Engineer: The target is a YokE-like PH domain-containing protein from Tetragenococcus, possibly just one domain of it: MNQSTKIENVINYVKAHDIDFTHSKYVLYGRTGATNASLFLFGGLGALSMKQYIMVLGENYLTLILLSMSGDFKESFTTISYDDIFDISFKKGLITNLFIFHTDNEKIKIRCNKKVIGMHWQSTNMDSCLNHPAIAKYV

The starting design is a 68-residue minibinder: MTDASDDEIAARLRLTRRETREAIAFLGRNLAELEAEAEEVDSPSDLEDIREELAYVRRDLAIVEALR

Predicted structure:
């Protein structure tokens, strides 16, 4: 809602943490899809199950930046090397799309709204992300 | 899926009143979206994904509504 609704704040976070980043068109808002144990543990024991993220597609890594319930950046993010992803499923829905990243250890499921109020980039960036080299070869 | 009880999770959250209202709004939107998706999905595996998400959204929503 707050920090993450401005693309410049996402860019500043990415720079401050040296996150693999190529272009602002490869940034998406999303949330936890169907259960994935590592994503639930990402927020620690006792946290709510449903998490919000900013997903960043870099040159070599996918990064999930954890957001608070108010949409502010937390100091937690996880990275996934494209080398560890052997398949990606993309499932179109009515209001949301679902990304399933198939890794050696687990499936990572991120549900992304087609449009997000206050994040005018979301729908345009969805198209851009589907054309990202690491994504397009599977979807 | 989680070991922690609803009461243990609620005790650890320590949300402000504003944060509680924002969490309820977020989870309420998720619930409505997933219910709409469930009505339109054809695939059994896609429906199972949505049902699992619904279970977590409903649980989290009950927790945060109890904090209000």
């Amino acid at each position: 809602m707050n920090q993450s609704t401005k693309i410049e704040n996402v860019i500043n976070y990415v720079k401050a943490h040296d996150i693999d980043f190529t272009h602002s068109k490869y940034v998406l808002y999303g949330r936890t899809g169907a259960t994935n144990a590592s994503l639930f543990l990402f927020g620690g024991l006792g946290a709510l199950s449903m998490k919000q993220y900013i997903m960043v597609l870099g040159e070599n890594y996918l990064t999930l930046i954890l957001l608070s319930m108010s949409g502010d950046f937390k100091e937690s993010f996880t990275t996934i090397s494209y080398d560890d992803i052997f398949d990606i499923s993309f499932k179109k829905g009515l209001i949301t799309n679902l990304f399933i990243f198939h890794t050696d250890n687990e499936k990572i499921k991120i549900r992304c709204n087609k449009k997000v109020i206050g994040m005018h980039w979301q729908s345009t960036n969805m198209d851009s992300c589907l054309n990202h080299p690491a994504i397009a070869k599977y979807v | 899926m989680t070991d922690a009880s609803d009461d243990e999770i609620a005790a650890r959250l320590r949300l402000t009143r504003r944060e509680t209202r924002e969490a309820i709004a977020f989870l309420g939107r998720n619930l409505a979206e997933l219910e709409a998706e469930a009505e339109e999905v054809d695939s059994p595996s896609d429906l199972e994904d949505i049902r699992e998400e619904l279970a977590y959204v409903r649980r989290d929503l009950a927790i945060v509504e109890a904090l209000r």

Where does it sit?

Analyst: Its two helices lie across target strands carrying the basic residues R31, K91, K109 and R111. Around these, target loops present G33 to T35, L48 to M50, M69 and S70, and G93 to I95. Every structure and every effect on binding here is a computational prediction, not a measurement.

Engineer: What does E53W+Y56W do in helix 2?

Analyst: It comes out behind the starting design in the prediction. Binder W53 lies against target R31, T32, M50, K109 and R111 but gives up the glutamate's salt bridge to R111. W56 extends the tyrosine's contacts from target T35 and S49 to G33, A34 and M50. The extra surface may not repay the lost charge pair.

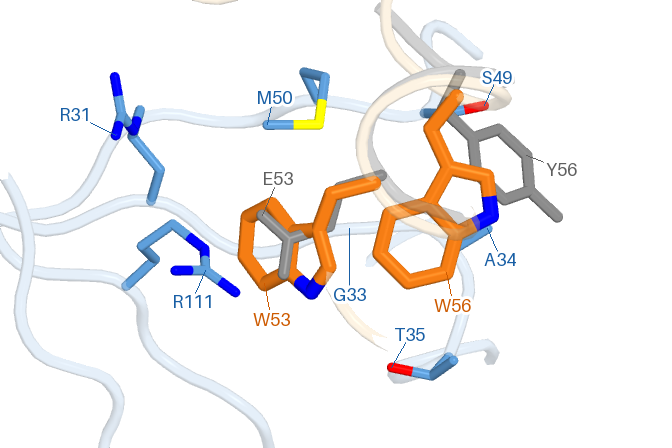
E53W+Y56W near target R31, T35, M50 and R111, with old side chains gray, new ones orange and target residues blue. Each close-up shows one of several predicted models, with close polar atoms joined by dashes; the text follows the consensus of the predictions, so the two can differ.

Engineer: And R12W+D60F?

Analyst: It underperforms badly in silico, with no reliable placement on the target. Binder R12, in helix 1, has no stable contact to lose. D60, in helix 2, hydrogen bonds to the backbone of target S49 and M50, which a phenylalanine side chain cannot do, making it the likelier cause.

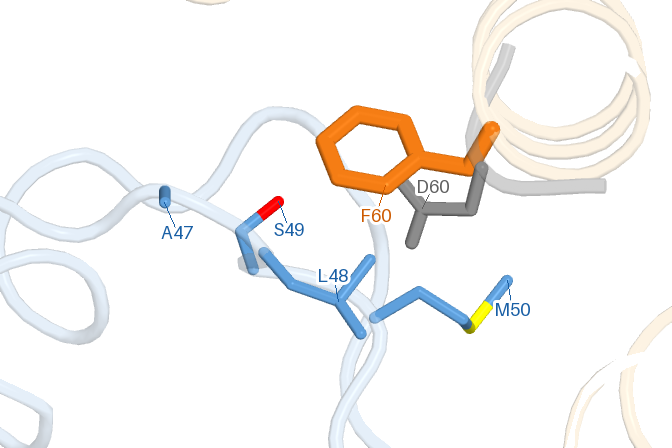
D60F beside target L48, S49 and M50.

Engineer: How does R12W+E37H fare?

Analyst: It comes out far behind in the prediction, and its binding mode is uncertain. Binder E37, in helix 1, hydrogen bonds to the backbone of target L94, I95 and T96 and to the T96 side chain. Histidine probably cannot reproduce that network, though R12W, shared with the previous variant, could contribute to both results.

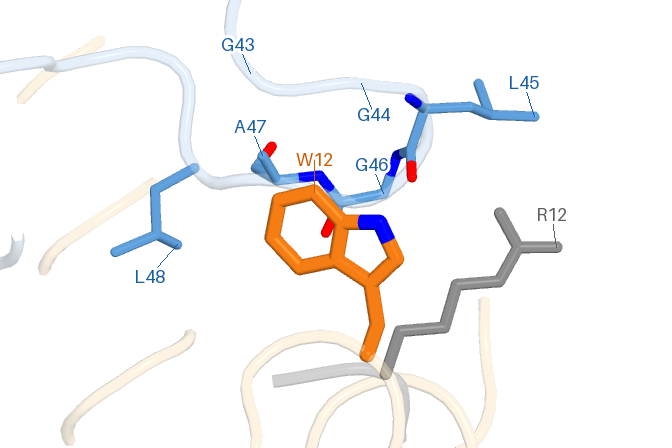
R12W near target L45 to L48, with the variant overlaid on the earlier design's pose.

Engineer: What about D49E+Y56F?

Analyst: The pair underperforms in silico. Binder D49 forms salt bridges with target K91 and K109, whereas the longer glutamate keeps only K109. F56 retains the contacts with target T35 and S49 and adds A34. The missing bridge or the missing tyrosine hydroxyl could be responsible.

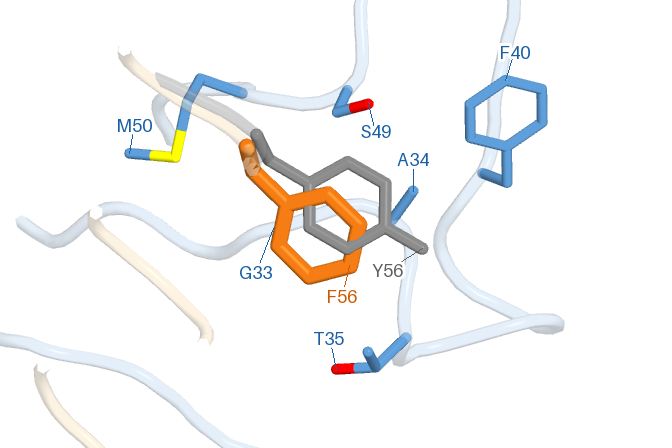
Y56F beside target A34, T35 and S49.

Engineer: What happens with D46F+E53Q?

Analyst: The prediction puts it behind. Binder F46, in helix 2, rests on target K91, K92, G93 and L98 but lacks the aspartate's salt bridge to K91. Q53 touches target M50 and no longer pairs with R111. Removing two negative charges opposite a basic surface is a plausible cost.

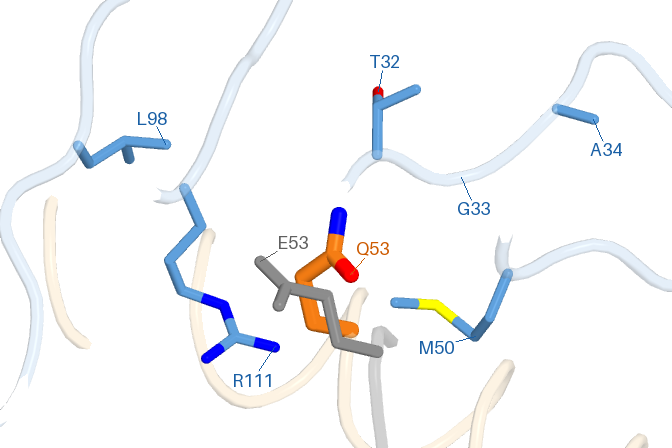
E53Q near target G33, M50 and R111.

Engineer: And E22Y+N30Y, in helix 1?

Analyst: This variant also underperforms in silico. Binder Y22 touches target S70, just as the glutamate does. Y30 adds target M50 but loses the asparagine's hydrogen bond to R31. Binder F26 and L34 also lose touch with target M69 and R111 respectively, suggesting that the rings disturb their neighbours' fit.

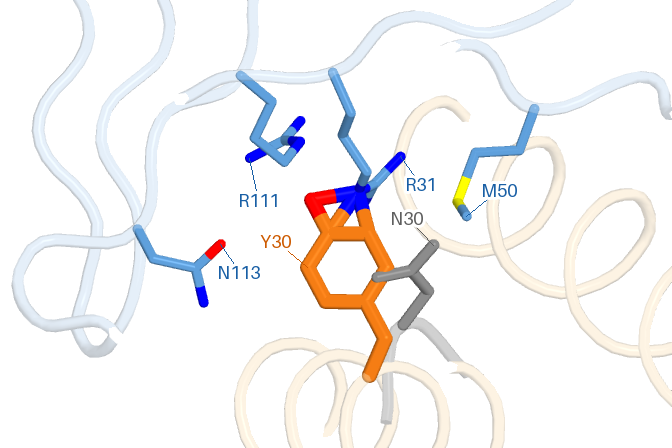
N30Y beside target R31 and M50.

Engineer: What comes of E22A+E37D?

Analyst: It comes out ahead in the prediction and becomes the running best. Binder A22 touches target M69 as well as S70. D37 preserves the glutamate's hydrogen bonds to target L94, I95 and T96 and adds a salt bridge to R111, while binder L13 gains contact with target A47. Shorter side chains may let the helix settle closer, but neither substitution can be credited alone.

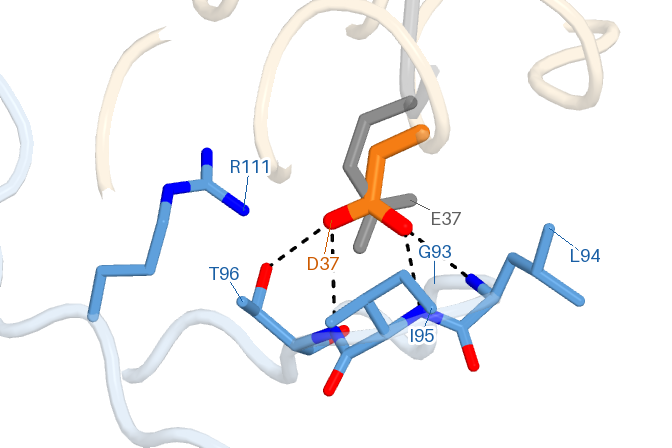
E37D with target G93 to T96 and R111.

Engineer: On that background, how does L13F+E52D do?

Analyst: It underperforms severely in silico, leaving no dependable pose. In the running best, binder L13 in helix 1 meets target A47 and L48, and E52 in helix 2 meets A34. A bulkier ring might crowd the loop, or a shorter acid might fall short, but such modest contacts hardly explain so large a drop.

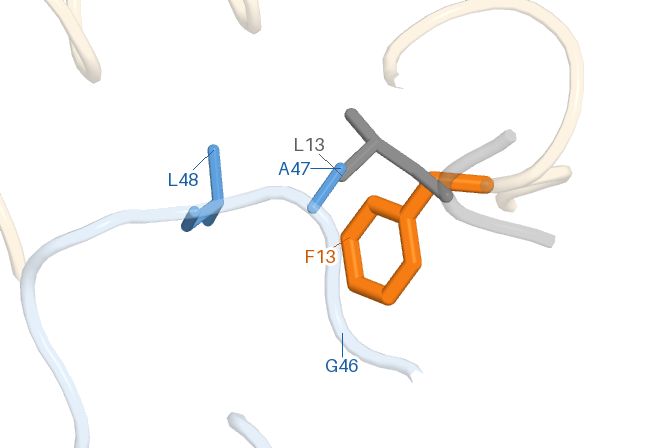
L13F beside target G46, A47 and L48.

Engineer: And R12E+V64T?

Analyst: It falls far behind in the prediction, with no clear docking position. Binder R12 only grazes target L45 and G46, while V64 in helix 2 sits against L48. Threonine would put a hydroxyl into that nonpolar contact, and the charge reversal could unsettle the binder itself. Either might matter.

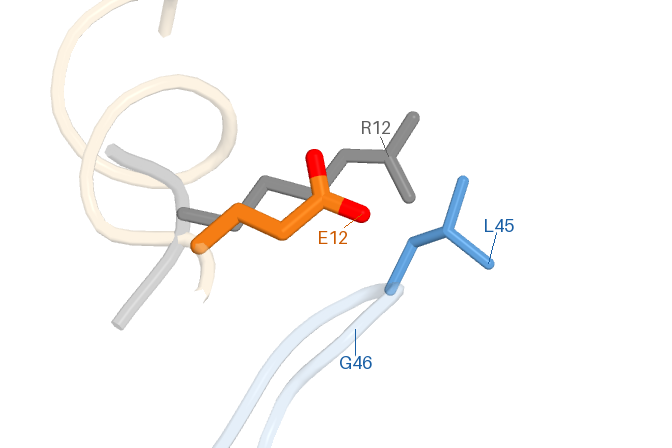
R12E near target L45 and G46, with the variant superposed on the earlier design's pose.

Engineer: What does D37V+I63V give?

Analyst: It underperforms by a wide margin in silico, and the complex is unresolved. Valine at binder position 37 has no carboxylate for the target's L94 to T96 loop or for R111. Shortening I63, in helix 2, may also loosen its contact with target L48, though I suspect the polar loss matters more.

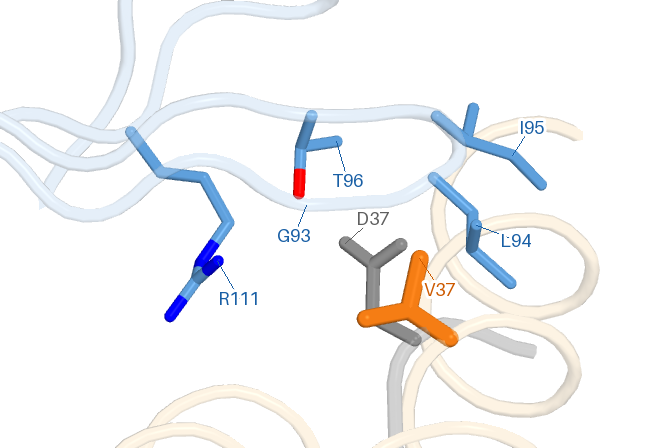
D37V facing target G93 to T96 and R111.

Engineer: How about F26N+L27A?

Analyst: The prediction leaves it far behind, without a trustworthy pose. Binder F26, in helix 1, nestles among target R31, M50, Q52 and M69, and L27 also covers M50. Asparagine and alanine offer much less nonpolar surface, so they probably hollow out this hydrophobic patch.

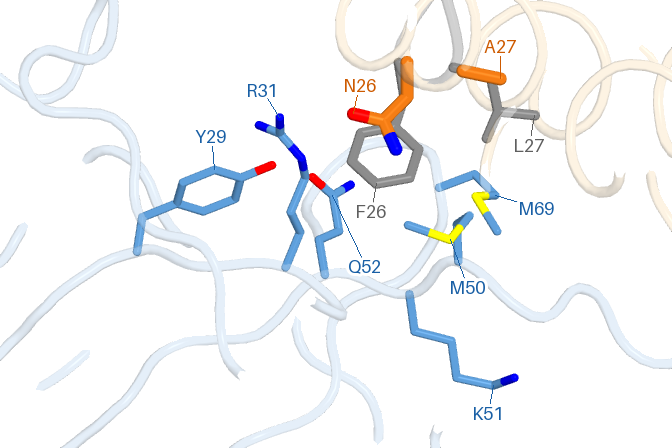
F26N+L27A near target R31, M50, Q52 and M69, with the variant placed on the earlier design's pose.

Engineer: And L34I+D60N?

Analyst: It heavily underperforms in silico, and no convincing arrangement emerges. Binder L34, in helix 1, lies against target R111, and isoleucine branches differently. Asparagine matches D60 in size but swaps an acceptor oxygen for a donor group, which may suit the backbone NH groups of target S49 and M50 poorly. That would fit the D60F variant, though neither isolates the position.

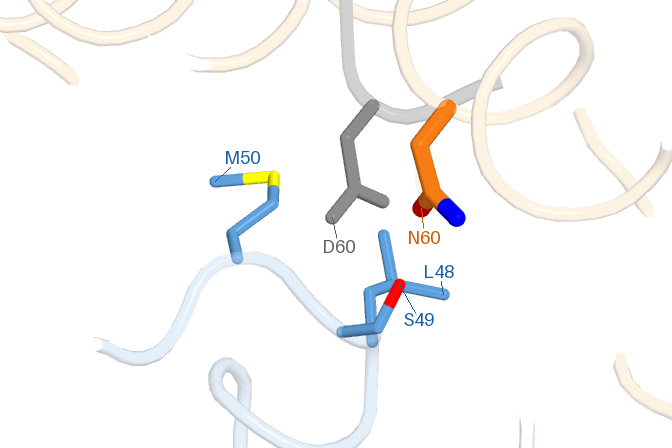
D60N beside target L48, S49 and M50.

Engineer: What does T16F+E40A do in helix 1?

Analyst: It outperforms the running best in silico and replaces it. Binder T16 has no lasting contact, F16 merely brushes target L45, and A40 keeps the glutamate's contact with L94. The clearer changes lie elsewhere: binder E19 now hydrogen bonds to the backbone of target M69 and S70, while L13 leaves A47 and L48. The gain may therefore come indirectly, from how the helix sits.

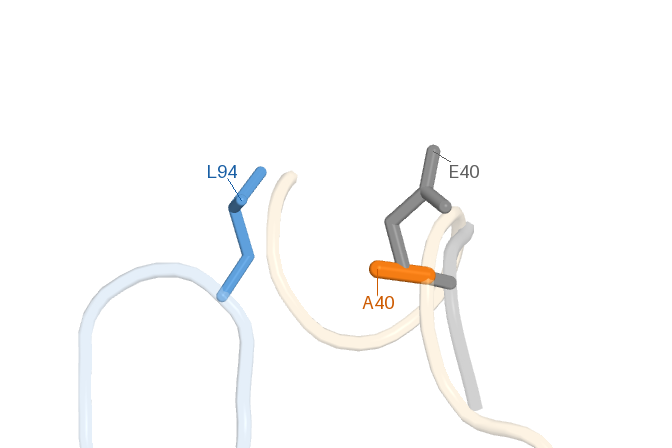
E40A next to target L94.

Engineer: From there, what about E19S+N30L?

Analyst: It comes out well behind in the prediction, by a large margin. Binder S19 scarcely reaches target M69 and loses the glutamate's hydrogen bonds to M69 and S70. L30 adds contact with target M50 but cannot hydrogen bond to R31. Serine seems too short for its job, although the leucine may share the blame.

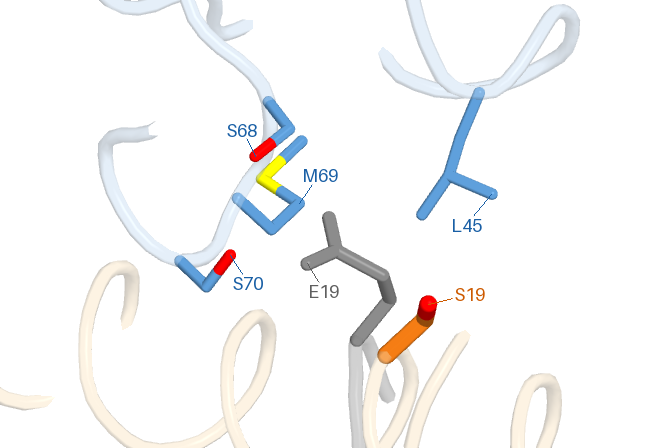
E19S near target S68, M69 and S70.

Engineer: And D37A+E53D?

Analyst: In silico it underperforms sharply. Binder A37 loses all stable contact with the target's G93 to T96 loop, and binder E33 and A40 let go of that loop too. E53 bridges target R31 and R111 in the running best, whereas D53 bridges K109 and R111 and leaves G33 and M50. Since position 53 still pairs its charge, the released loop looks like the larger loss.

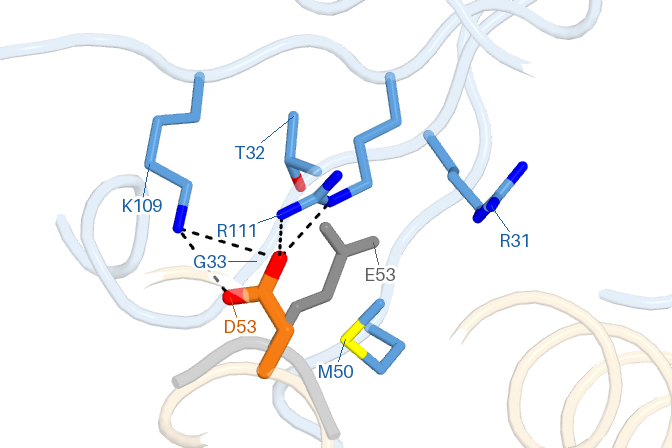
E53D among target R31, M50, K109 and R111.

Engineer: How does N30T+D46T compare?

Analyst: It comes out about level in the prediction, so the running best stays. Binder T30 still touches target R31 without the hydrogen bond, and T46 touches K91 without the salt bridge. Both bonds thus seem dispensable here. The earlier setbacks involving these positions may owe more to bulk or to the accompanying substitutions.

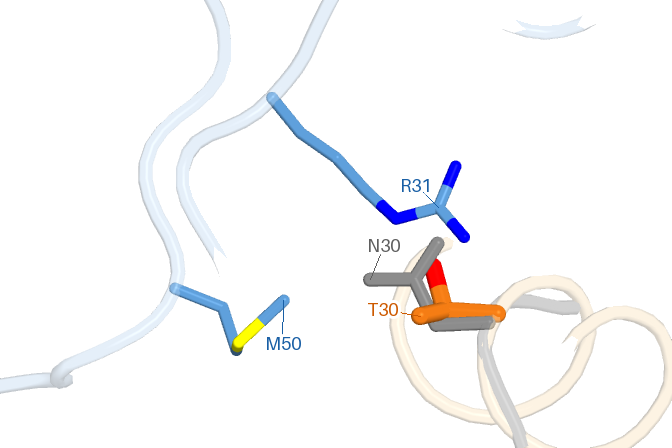
N30T beside target R31 and M50.

Engineer: Which design is best overall?

Analyst: The one carrying T16F+E22A+E37D+E40A. It comes out far ahead of the start in the prediction, with a confidently modelled interface: MTDASDDEIAARLRLFRRETRAAIAFLGRNLAELEADAEAVDSPSDLEDIREELAYVRRDLAIVEALR

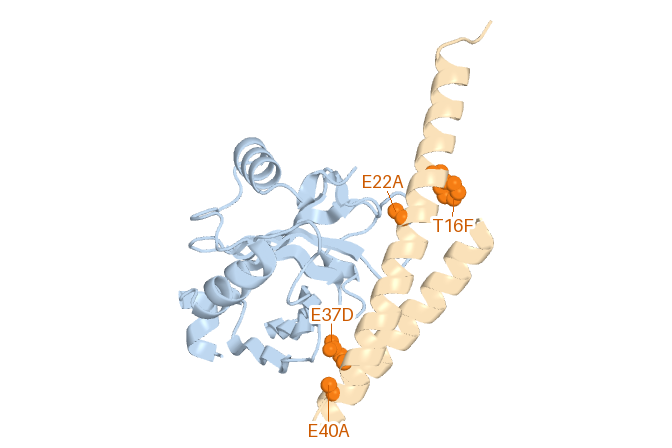
The whole final complex, with the target pale blue, the binder pale orange and side chains that differ from the start as orange spheres.

Engineer: So what does this target want from a binder?

Analyst: The predictions favor carboxylates that grip its loop backbones: binder D37 at target L94 to T96, D60 at S49 and M50, and E19 at M69 and S70. Position 37 has the most support, since both acids are accommodated while every variant with histidine, valine or alanine falls far behind. The basic strands are matched by binder E53 at target R31 and R111, D49 at K91 and K109, and E33 at R31.

They also favor nonpolar cover, with binder F26, L27 and V57 around target M50, and I63 and V64 on L48. Alanine suits binder positions 22 and 40, and threonine is tolerated at 30 and 46. Because all substitutions come in pairs, these preferences are inferences. They argue against removing the loop-gripping acids, shrinking the hydrophobic patch, or putting large aromatics at binder positions 30, 53 and 60.